# Side-chain changes in a nanobody against an iron-only hydrogenase system regulator

The target was the iron-only hydrogenase system regulator from Eubacteriales, possibly a single domain of it.

Target sequence: MENRIAILGIIVEDRESSGEVNALLHEYGASIIGRMGLPHYRESCSIITIVMDSTIDTINALCGKLGRLKHVQVKSMMAK

Starting nanobody (the binder), numbered sequentially rather than by an antibody scheme: EVQLLESGGGLVQPGGSLRLSCAASGRTSNIVLMAWFRQAPGKERELVSEITRSGSTDYADSVKGRFTISRDNSKNTLYLQMNSLKPEDTAVYYCNAVLLRSGVFKSYWGQGTLVTVSS

This is the structural model for those sequences.
């Protein structure tokens, strides 16, 4: 199995982390087939939903890098 | 829960080499990403290199061509071969592992090993 579809839920609780989040998403841009953002949700966080089409290794690498960032939470849901 | 133990740090002259090791123990089958970070006095912790479960690698520009990250899956050990060392490489080097469990990603850190590059 080479490619999987994954949905990523990303919560950014500190606007100062947004630059680093966006840089990582740009790095993985070839693997991202959809993105939706809700900036300024409840004045306390930004919510980003990403759909990826890539290998499980690449999906997990992006999630791991995001999860290391301060005040960033990420969860993944794999199709199949 | 994973425990990470670094070794191999020390004092070395400019141009020298060191090999760092990080032994991982615990639930190592869930590790999806491993990395080396470093923190010099008065500076923020920075990424040096990282390696995915499948062996794909990435390096900070400042160490490309001089440092090589690798892992031995049979020993659950991460390595960093550091060649052509410069005084700017002086830092505490930390091992990092990211685990995936039930859709949640959790990061674990070692205690660090000191590398000093000095005449």
């Amino acid at each position: 199995m080479e490619n999987r579809i994954a949905i990523l839920g990303i919560i950014v609780e500190d606007r100062e982390s947004s630059g680093e989040v966006n840089a990582l998403l740009h790095e993985y841009g070839a693997s991202i087939i959809g993105r939706m953002g809700l900036p300024h949700y409840r004045e306390s966080c930004s919510i980003i939903t990403i759909v990826m089409d890539s290998t499980i290794d690449t999906i997990n690498a992006l999630c791991g890098k995001l999860g290391r960032l301060k005040h960033v939470q990420v969860k993944s849901m794999m199709a199949k | 829960e994973v425990q990470l133990l670094e070794s191999g740090g020390g004092l070395v002259q400019p141009g020298g080499s060191l090999r760092l090791s990080c032994a991982a123990s615990g639930r190592t089958s869930n590790i999806v990403l491993m990395a080396w970070f470093r923190q010099a006095p008065g500076k923020e912790r920075e990424l040096v290199s990282e390696i995915t479960r499948s062996g794909s690698t990435d390096y900070a520009d400042s160490v490309k061509g001089r440092f090589t990250i690798s892992r031995d899956n049979s020993k659950n050990t991460l390595y960093l071969q550091m060649n052509s060392l410069k005084p700017e490489d002086t830092a505490v080097y930390y091992c990092n592992a990211v685990l995936l469990r039930s859709g949640v990603f959790k990061s674990y850190w070692g205690q660090g090993t000191l590398v000093t590059v000095s005449s």

All structures, and all verdicts on whether a change helped, hurt or preserved binding, were computed rather than measured.

Trial 1. Val98Arg replaced a binder CDR3 residue that packed against the target's Gly64 and Arg68. For this variant, predicted binding deteriorated sharply, and the starting design was kept. No reliable bound arrangement emerged, but a long, positive side chain probably fitted poorly against the helix and beside the equally positive Arg68.

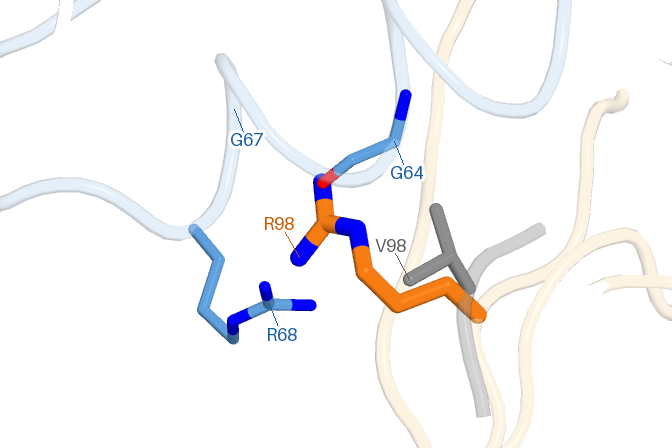
Val98Arg beside target Gly64, Gly67 and Arg68, with the old side chain gray, the new one orange and target residues blue. The close-ups each come from a single predicted structure, whose polar contacts are dashed; only those that persist from model to model count as bonds in the text.

Trial 2. Phe105Tyr added a hydroxyl to the CDR3 ring lying against target Asn60, Cys63, Val74 and Ser76. With it, the binder was predicted to grip better, and this became the best design so far. Tyrosine kept all that packing and added hydrogen bonds to Asn60 and Ser76, likely suiting a site with both nonpolar and polar groups.

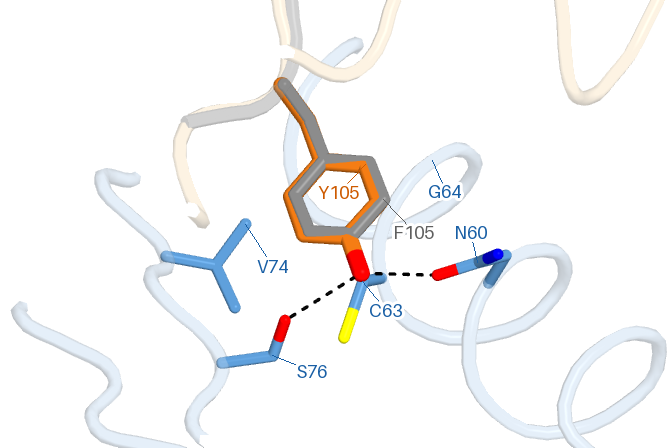
Phe105Tyr with target Asn60, Cys63, Gly64, Val74 and Ser76.

Trial 3. Asn96Glu altered a CDR3 residue that hydrogen-bonded to target Arg68. According to the model, it likely diminished binding, so it was dropped. Glutamate packed against Arg68 and formed a salt bridge, but the binder's Val98 lost contact with target Gly64. The charge pair may not have repaid the disturbed packing and the cost of shedding water.

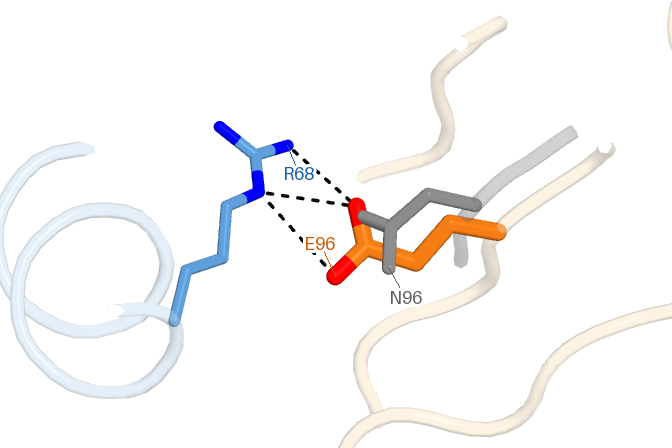
Asn96Glu with target Arg68.

Trial 4. Ser56Asn changed a CDR2 residue that only grazed target Asp57. Predicted binding persisted essentially unchanged, and serine stayed. Asparagine gained a hydrogen bond to Asp57, which perhaps added little because the binder's Thr52, Arg53 and Ser54 already bonded to that residue.

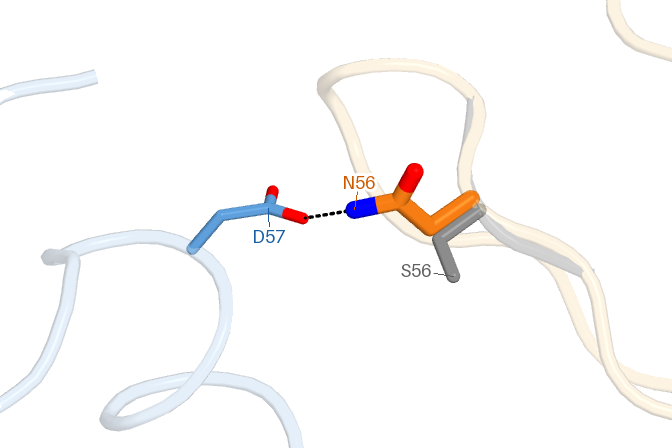
Ser56Asn with target Asp57.

Trial 5. Ala35Ile in CDR1, Asp58Gly in CDR2 and Ser107Tyr in CDR3 came together. Ala35 and Ser107 had brushed target Arg68, while Asp58 sat near the like-charged target Glu27. The modelled grip was far worse, and none was kept. Tyr107 hydrogen-bonded to the Cys63 backbone and packed on Gly64 and Gly67, but Ile35 and Gly58 made no lasting contact. The binder also lost Leu33's packing on Gly64, Ser54's on Asp57 and Glu50's salt bridge to Arg68. Added bulk may have shifted it, though no single change could be blamed.

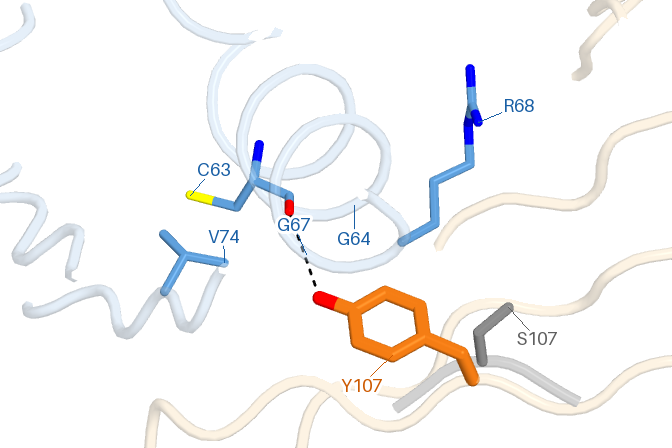
Ser107Tyr with target Cys63, Gly64, Gly67, Arg68 and Val74.

Trial 6. Tyr105Glu swapped out the binder ring that spanned target Asn60, Cys63, Val74 and Ser76. The model indicated greatly diminished binding, so tyrosine remained. Glutamate touched only Gly67, and the binder's Leu33 slid from target Gly64 to Lys65. A flexible, charged side chain was probably a poor cover for the nonpolar Cys63 and Val74.

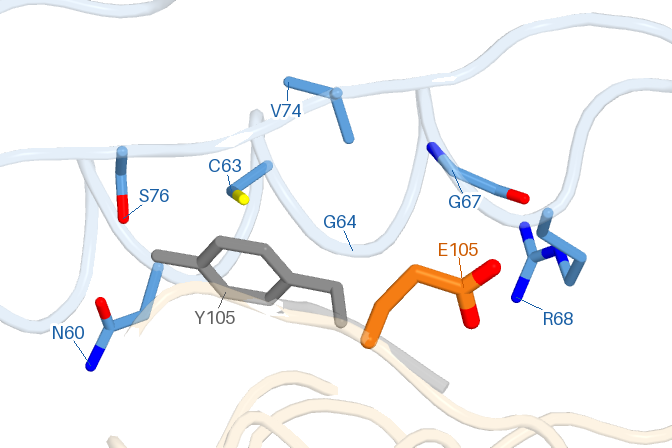
Tyr105Glu with target Asn60, Cys63, Gly67, Val74 and Ser76.

Trial 7. Gly103Pro changed a CDR3 residue whose backbone hydrogen-bonded to that of target Ser76. For this variant, binding probably stayed level, and the change was not adopted. Proline preserved the bond and added packing on Lys75, suggesting that the loop tolerated a rigid residue here without profiting from it.

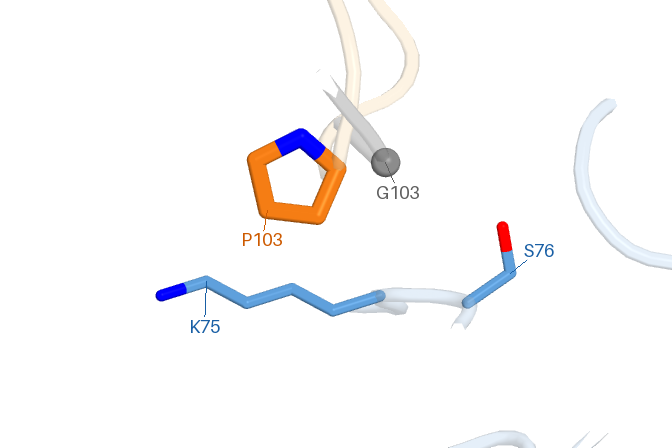
Gly103Pro with target Lys75 and Ser76.

Trial 8. Val32Thr, Ser56Gly and Tyr105Trp were combined. In CDR1, Val32 had packed on target Asn60; Ser56 had skimmed Asp57, and Tyr105 had bonded to Asn60 and Ser76. This binder was predicted to grip far worse and was discarded. Tryptophan kept much of the packing and bonded to Ser76 and the Val74 backbone, but not to Asn60. Thr32 scarcely reached Asn60, Gly56 lost contact, and the binder's Ser54 loosened from Asp57. These losses may have added up.

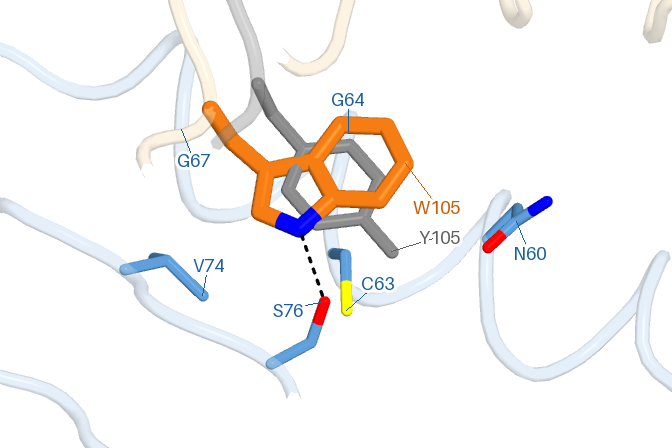
Tyr105Trp with target Asn60, Cys63, Val74 and Ser76.

Trial 9. Arg53Leu in CDR2 joined Asn96Ser and Gly103Pro. The original residues had hydrogen-bonded to target Asp57, Arg68 and Ser76, respectively. By the model's account, the set had no real effect on binding, and it was not kept. Leu53 and Ser96 made only glancing contacts and the binder's Thr52 stopped packing on Asp57, while Pro103 kept its bond and touched Lys75. Either the lost bonds mattered little or the effects cancelled.

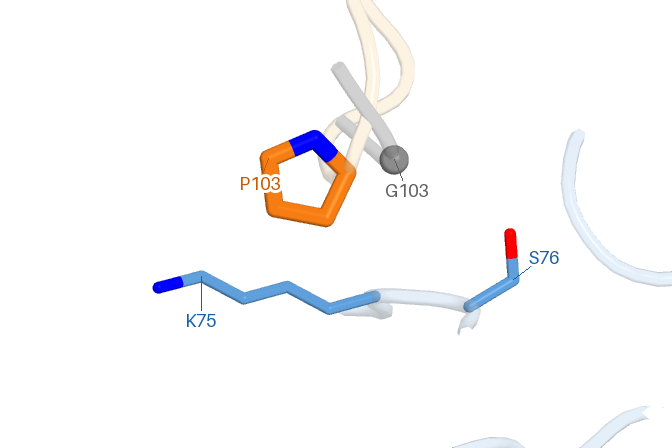
Gly103Pro with target Lys75 and Ser76.

Trial 10. Val32Thr, Asn96Gln and Ser107Glu altered the binder's packing on target Asn60, its hydrogen bond to Arg68 and a faint touch on Arg68, respectively. Predicted binding deteriorated severely, and the set was dropped. The model could not place this binder with confidence, so there were no contacts to explain the loss.

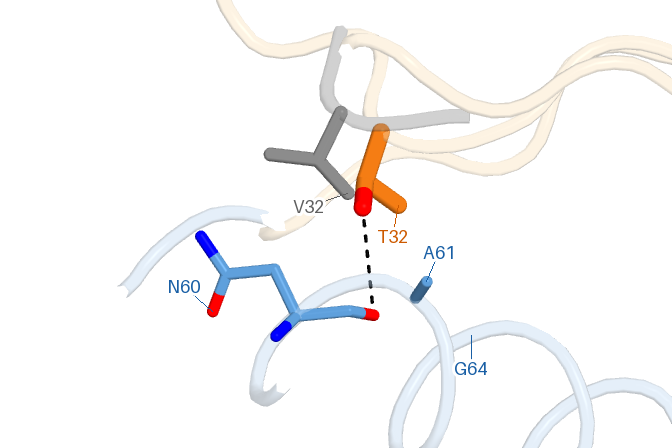
Val32Thr with target Asn60, Ala61 and Gly64.

Trial 11. Tyr105Ile put a branched, nonpolar residue in place of the binder ring that bonded to target Asn60 and Ser76. With it, the predicted grip was much weaker, so tyrosine stayed. Isoleucine reached only Cys63 and Gly67, while the binder's Val104 left target Lys75 and Leu33 again moved to Lys65. Hydrophobicity alone apparently could not replace the ring's reach and hydrogen bonds.

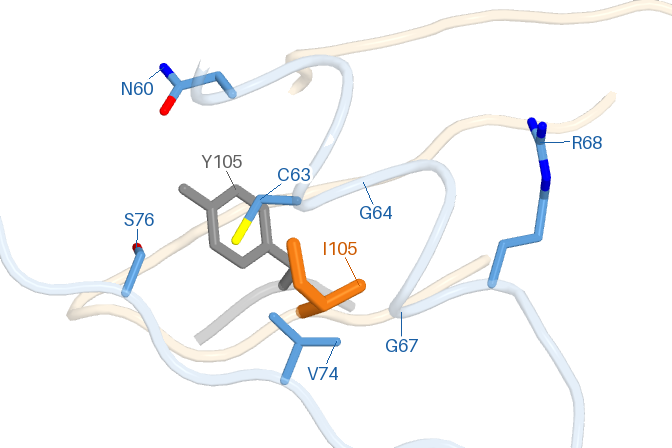
Tyr105Ile with target Asn60, Cys63, Gly67, Val74 and Ser76.

Trial 12. Leu33Lys changed the CDR1 residue resting on target Gly64. The model suggested that it greatly diminished binding, and it was rejected. No dependable complex was found. Lysine plausibly brought a positive charge too near the target's Lys65 and Arg68 while giving up nonpolar packing.

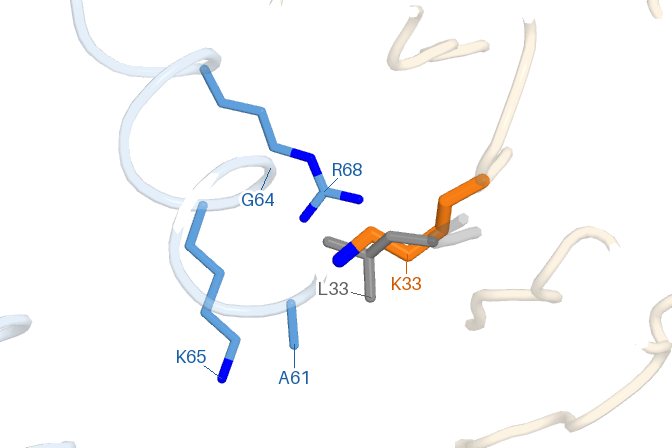
Leu33Lys with target Ala61, Gly64, Lys65 and Arg68.

Trial 13. Lys106Asn altered a CDR3 residue with no persistent target contact. For this variant, binding probably held steady, and lysine was retained. Asparagine made no lasting contact either, which likely explains the indifference.

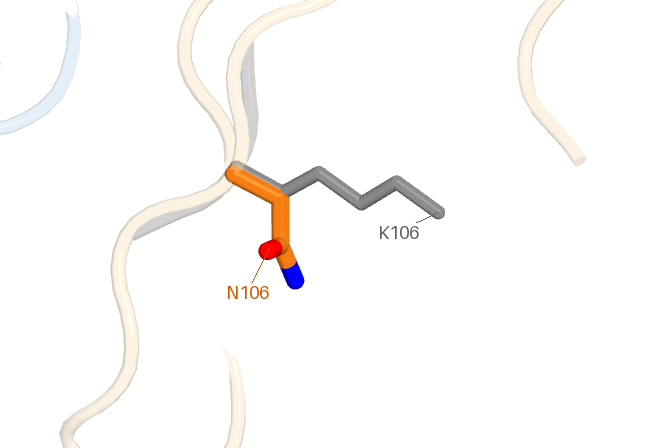
Lys106Asn, with no target residue close enough to be drawn.

Trial 14. Leu33Val shortened the binder side chain lying on target Gly64. This binder was predicted to grip worse, so leucine stayed. Valine packed on Ala61 instead. Despite some new packing elsewhere, the binder's Thr52 let go of target Asp57 and Ser54 lost its backbone bond there. Leucine's length may have helped hold CDR2 in position.

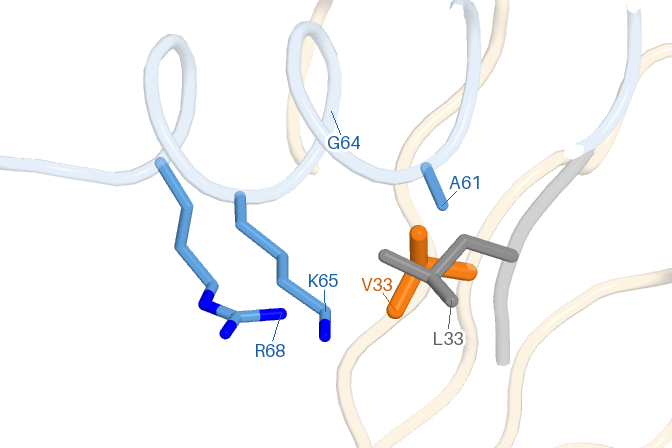
Leu33Val with target Ala61, Gly64, Lys65 and Arg68.

Trial 15. Ser56Val, Val98Ala and Val104Arg were made together. Ser56 had grazed target Asp57, while in CDR3 Val98 packed on Gly64 and Val104 on Lys75. From what the model said, they likely enhanced binding, and all were carried forward in the new best design so far. Each new residue kept its predecessor's contact, and the binder's Ser107 now packed on Arg68. The smaller Ala98 may have allowed closer seating, but the contacts explained little, and no change could be credited alone.

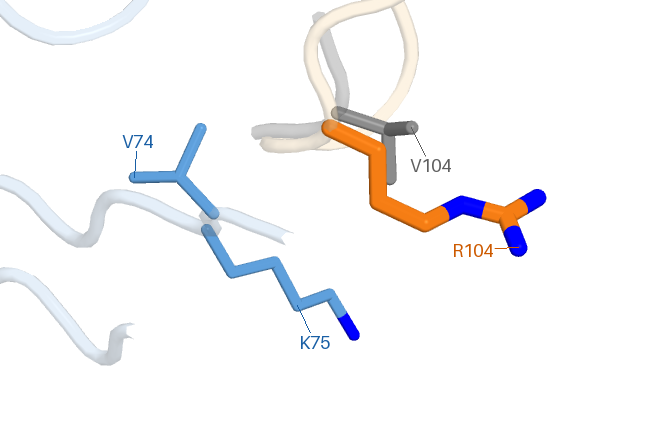
Val104Arg with target Val74 and Lys75.

Trial 16. Ser54Gly, Asp58Lys and Gly103Pro came next. Ser54 had packed on target Met1 and Asp57 and bonded to Asp57 through both side chain and backbone; Asp58 lay near Glu27, and Gly103 bonded to Ser76. Predicted binding declined, and the set was dropped. Gly54 kept only the backbone bond, and Pro103 behaved as before. Lys58 formed a salt bridge with Glu27 but approached the positive Lys65. The binder also lost Leu33's contact with Gly64 and Glu50's bridge to Arg68, so the losses probably outweighed the new charge pair.

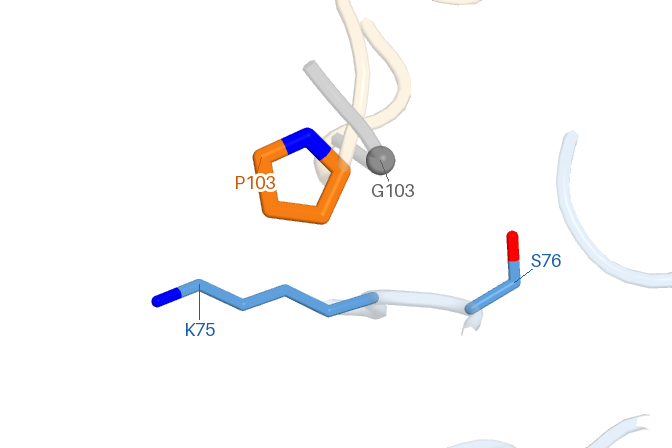
Gly103Pro with target Lys75 and Ser76.

Trial 17. Ser54Thr, Leu100Ser and Tyr105Val were combined. Ser54 had held target Asp57 and touched Met1, CDR3's Leu100 had brushed Asn60, and Tyr105 had bonded to Asn60 and Ser76. The modelled grip was worse, and none was adopted. Thr54 kept the Asp57 bonds but left Met1, Ser100 lost contact, and Val105 reached only Cys63 and Val74. The binder's framework Trp109 also left Arg68. Losing the ring likely contributed, given the earlier single changes there.

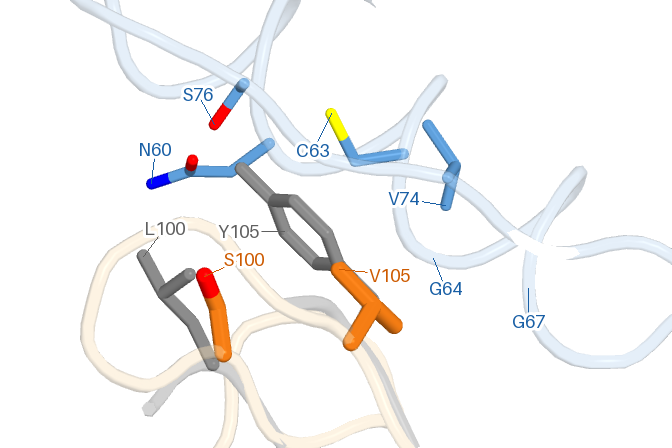
Tyr105Val and Leu100Ser with target Asn60, Cys63, Val74 and Ser76.

Trial 18. Leu33Phe, Thr52Ile and Ser54Thr were tried together. Leu33 now lay against target Gly64 and Lys65, while Thr52 and Ser54 hydrogen-bonded to Asp57. The model pointed to greatly diminished binding, and the set was rejected. Phe33 extended its packing to Arg68, but neither Ile52, which has no hydroxyl, nor Thr54 bonded to Asp57. Extra packing apparently could not make up for those bonds.

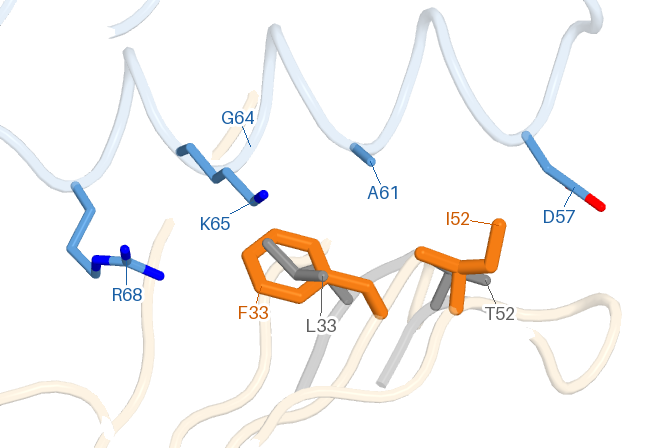
Leu33Phe and Thr52Ile with target Asp57, Ala61, Gly64, Lys65 and Arg68.

Trial 19. Leu33Tyr, Ser54Asn and Tyr105Val altered the binder residues that met target Gly64 and Lys65, Met1 and Asp57, and the patch around Cys63, respectively. For this variant, binding probably deteriorated steeply, and it was not kept. Tyr33 left Gly64 and bonded to Arg68, which lost its salt bridge to the binder's Glu50. Asn54 lacked the side-chain bond to Asp57, and Val105 bonded to neither Asn60 nor Ser76. Several anchors seem to have weakened at once.

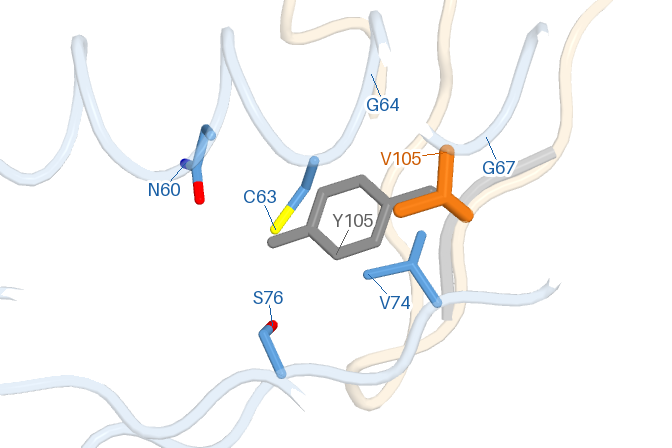
Tyr105Val with target Asn60, Cys63, Gly67, Val74 and Ser76.

The best design overall came from trial 15 and carried Ser56Val, Val98Ala, Val104Arg and Phe105Tyr. Its interface was modelled with confidence, and it was predicted to bind far better than the starting nanobody.

Final sequence: EVQLLESGGGLVQPGGSLRLSCAASGRTSNIVLMAWFRQAPGKERELVSEITRSGVTDYADSVKGRFTISRDNSKNTLYLQMNSLKPEDTAVYYCNAALLRSGRYKSYWGQGTLVTVSS

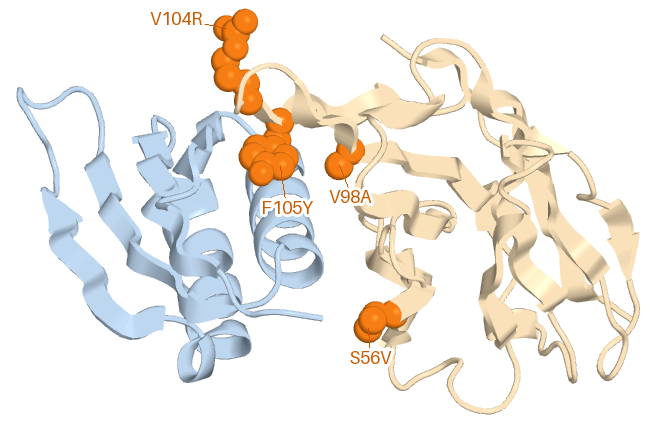
The whole final complex, with the target pale blue, the binder pale orange and side chains that differ from the start as orange spheres.

The predictions favored a binder that covered the target's helical face from Asp57 to Arg68 and reached the strand at Val74 to Ser76. The clearest preference was for tyrosine at binder position 105, packing on Cys63 and Val74 while bonding to Asn60 and Ser76. Against target Gly64, they favored modest nonpolar side chains: leucine at 33 and valine or alanine at 98. The best design also held target Asp57 with the small hydroxyl residues Thr52 and Ser54, paired Glu50 with Lys65 and Arg68, and kept Val32 on Asn60, Asn96 on Arg68 and framework Phe37 and Trp109 against Arg68, although most of these were never changed alone. Binder positions 56, 103 and 106 tolerated substitution.

The predictions argued against positive charge at binder positions 33 and 98, against shortening Leu33, and against giving up the ring at 105. They also discouraged adding a salt bridge or a bulky side chain where it came at the expense of existing contacts.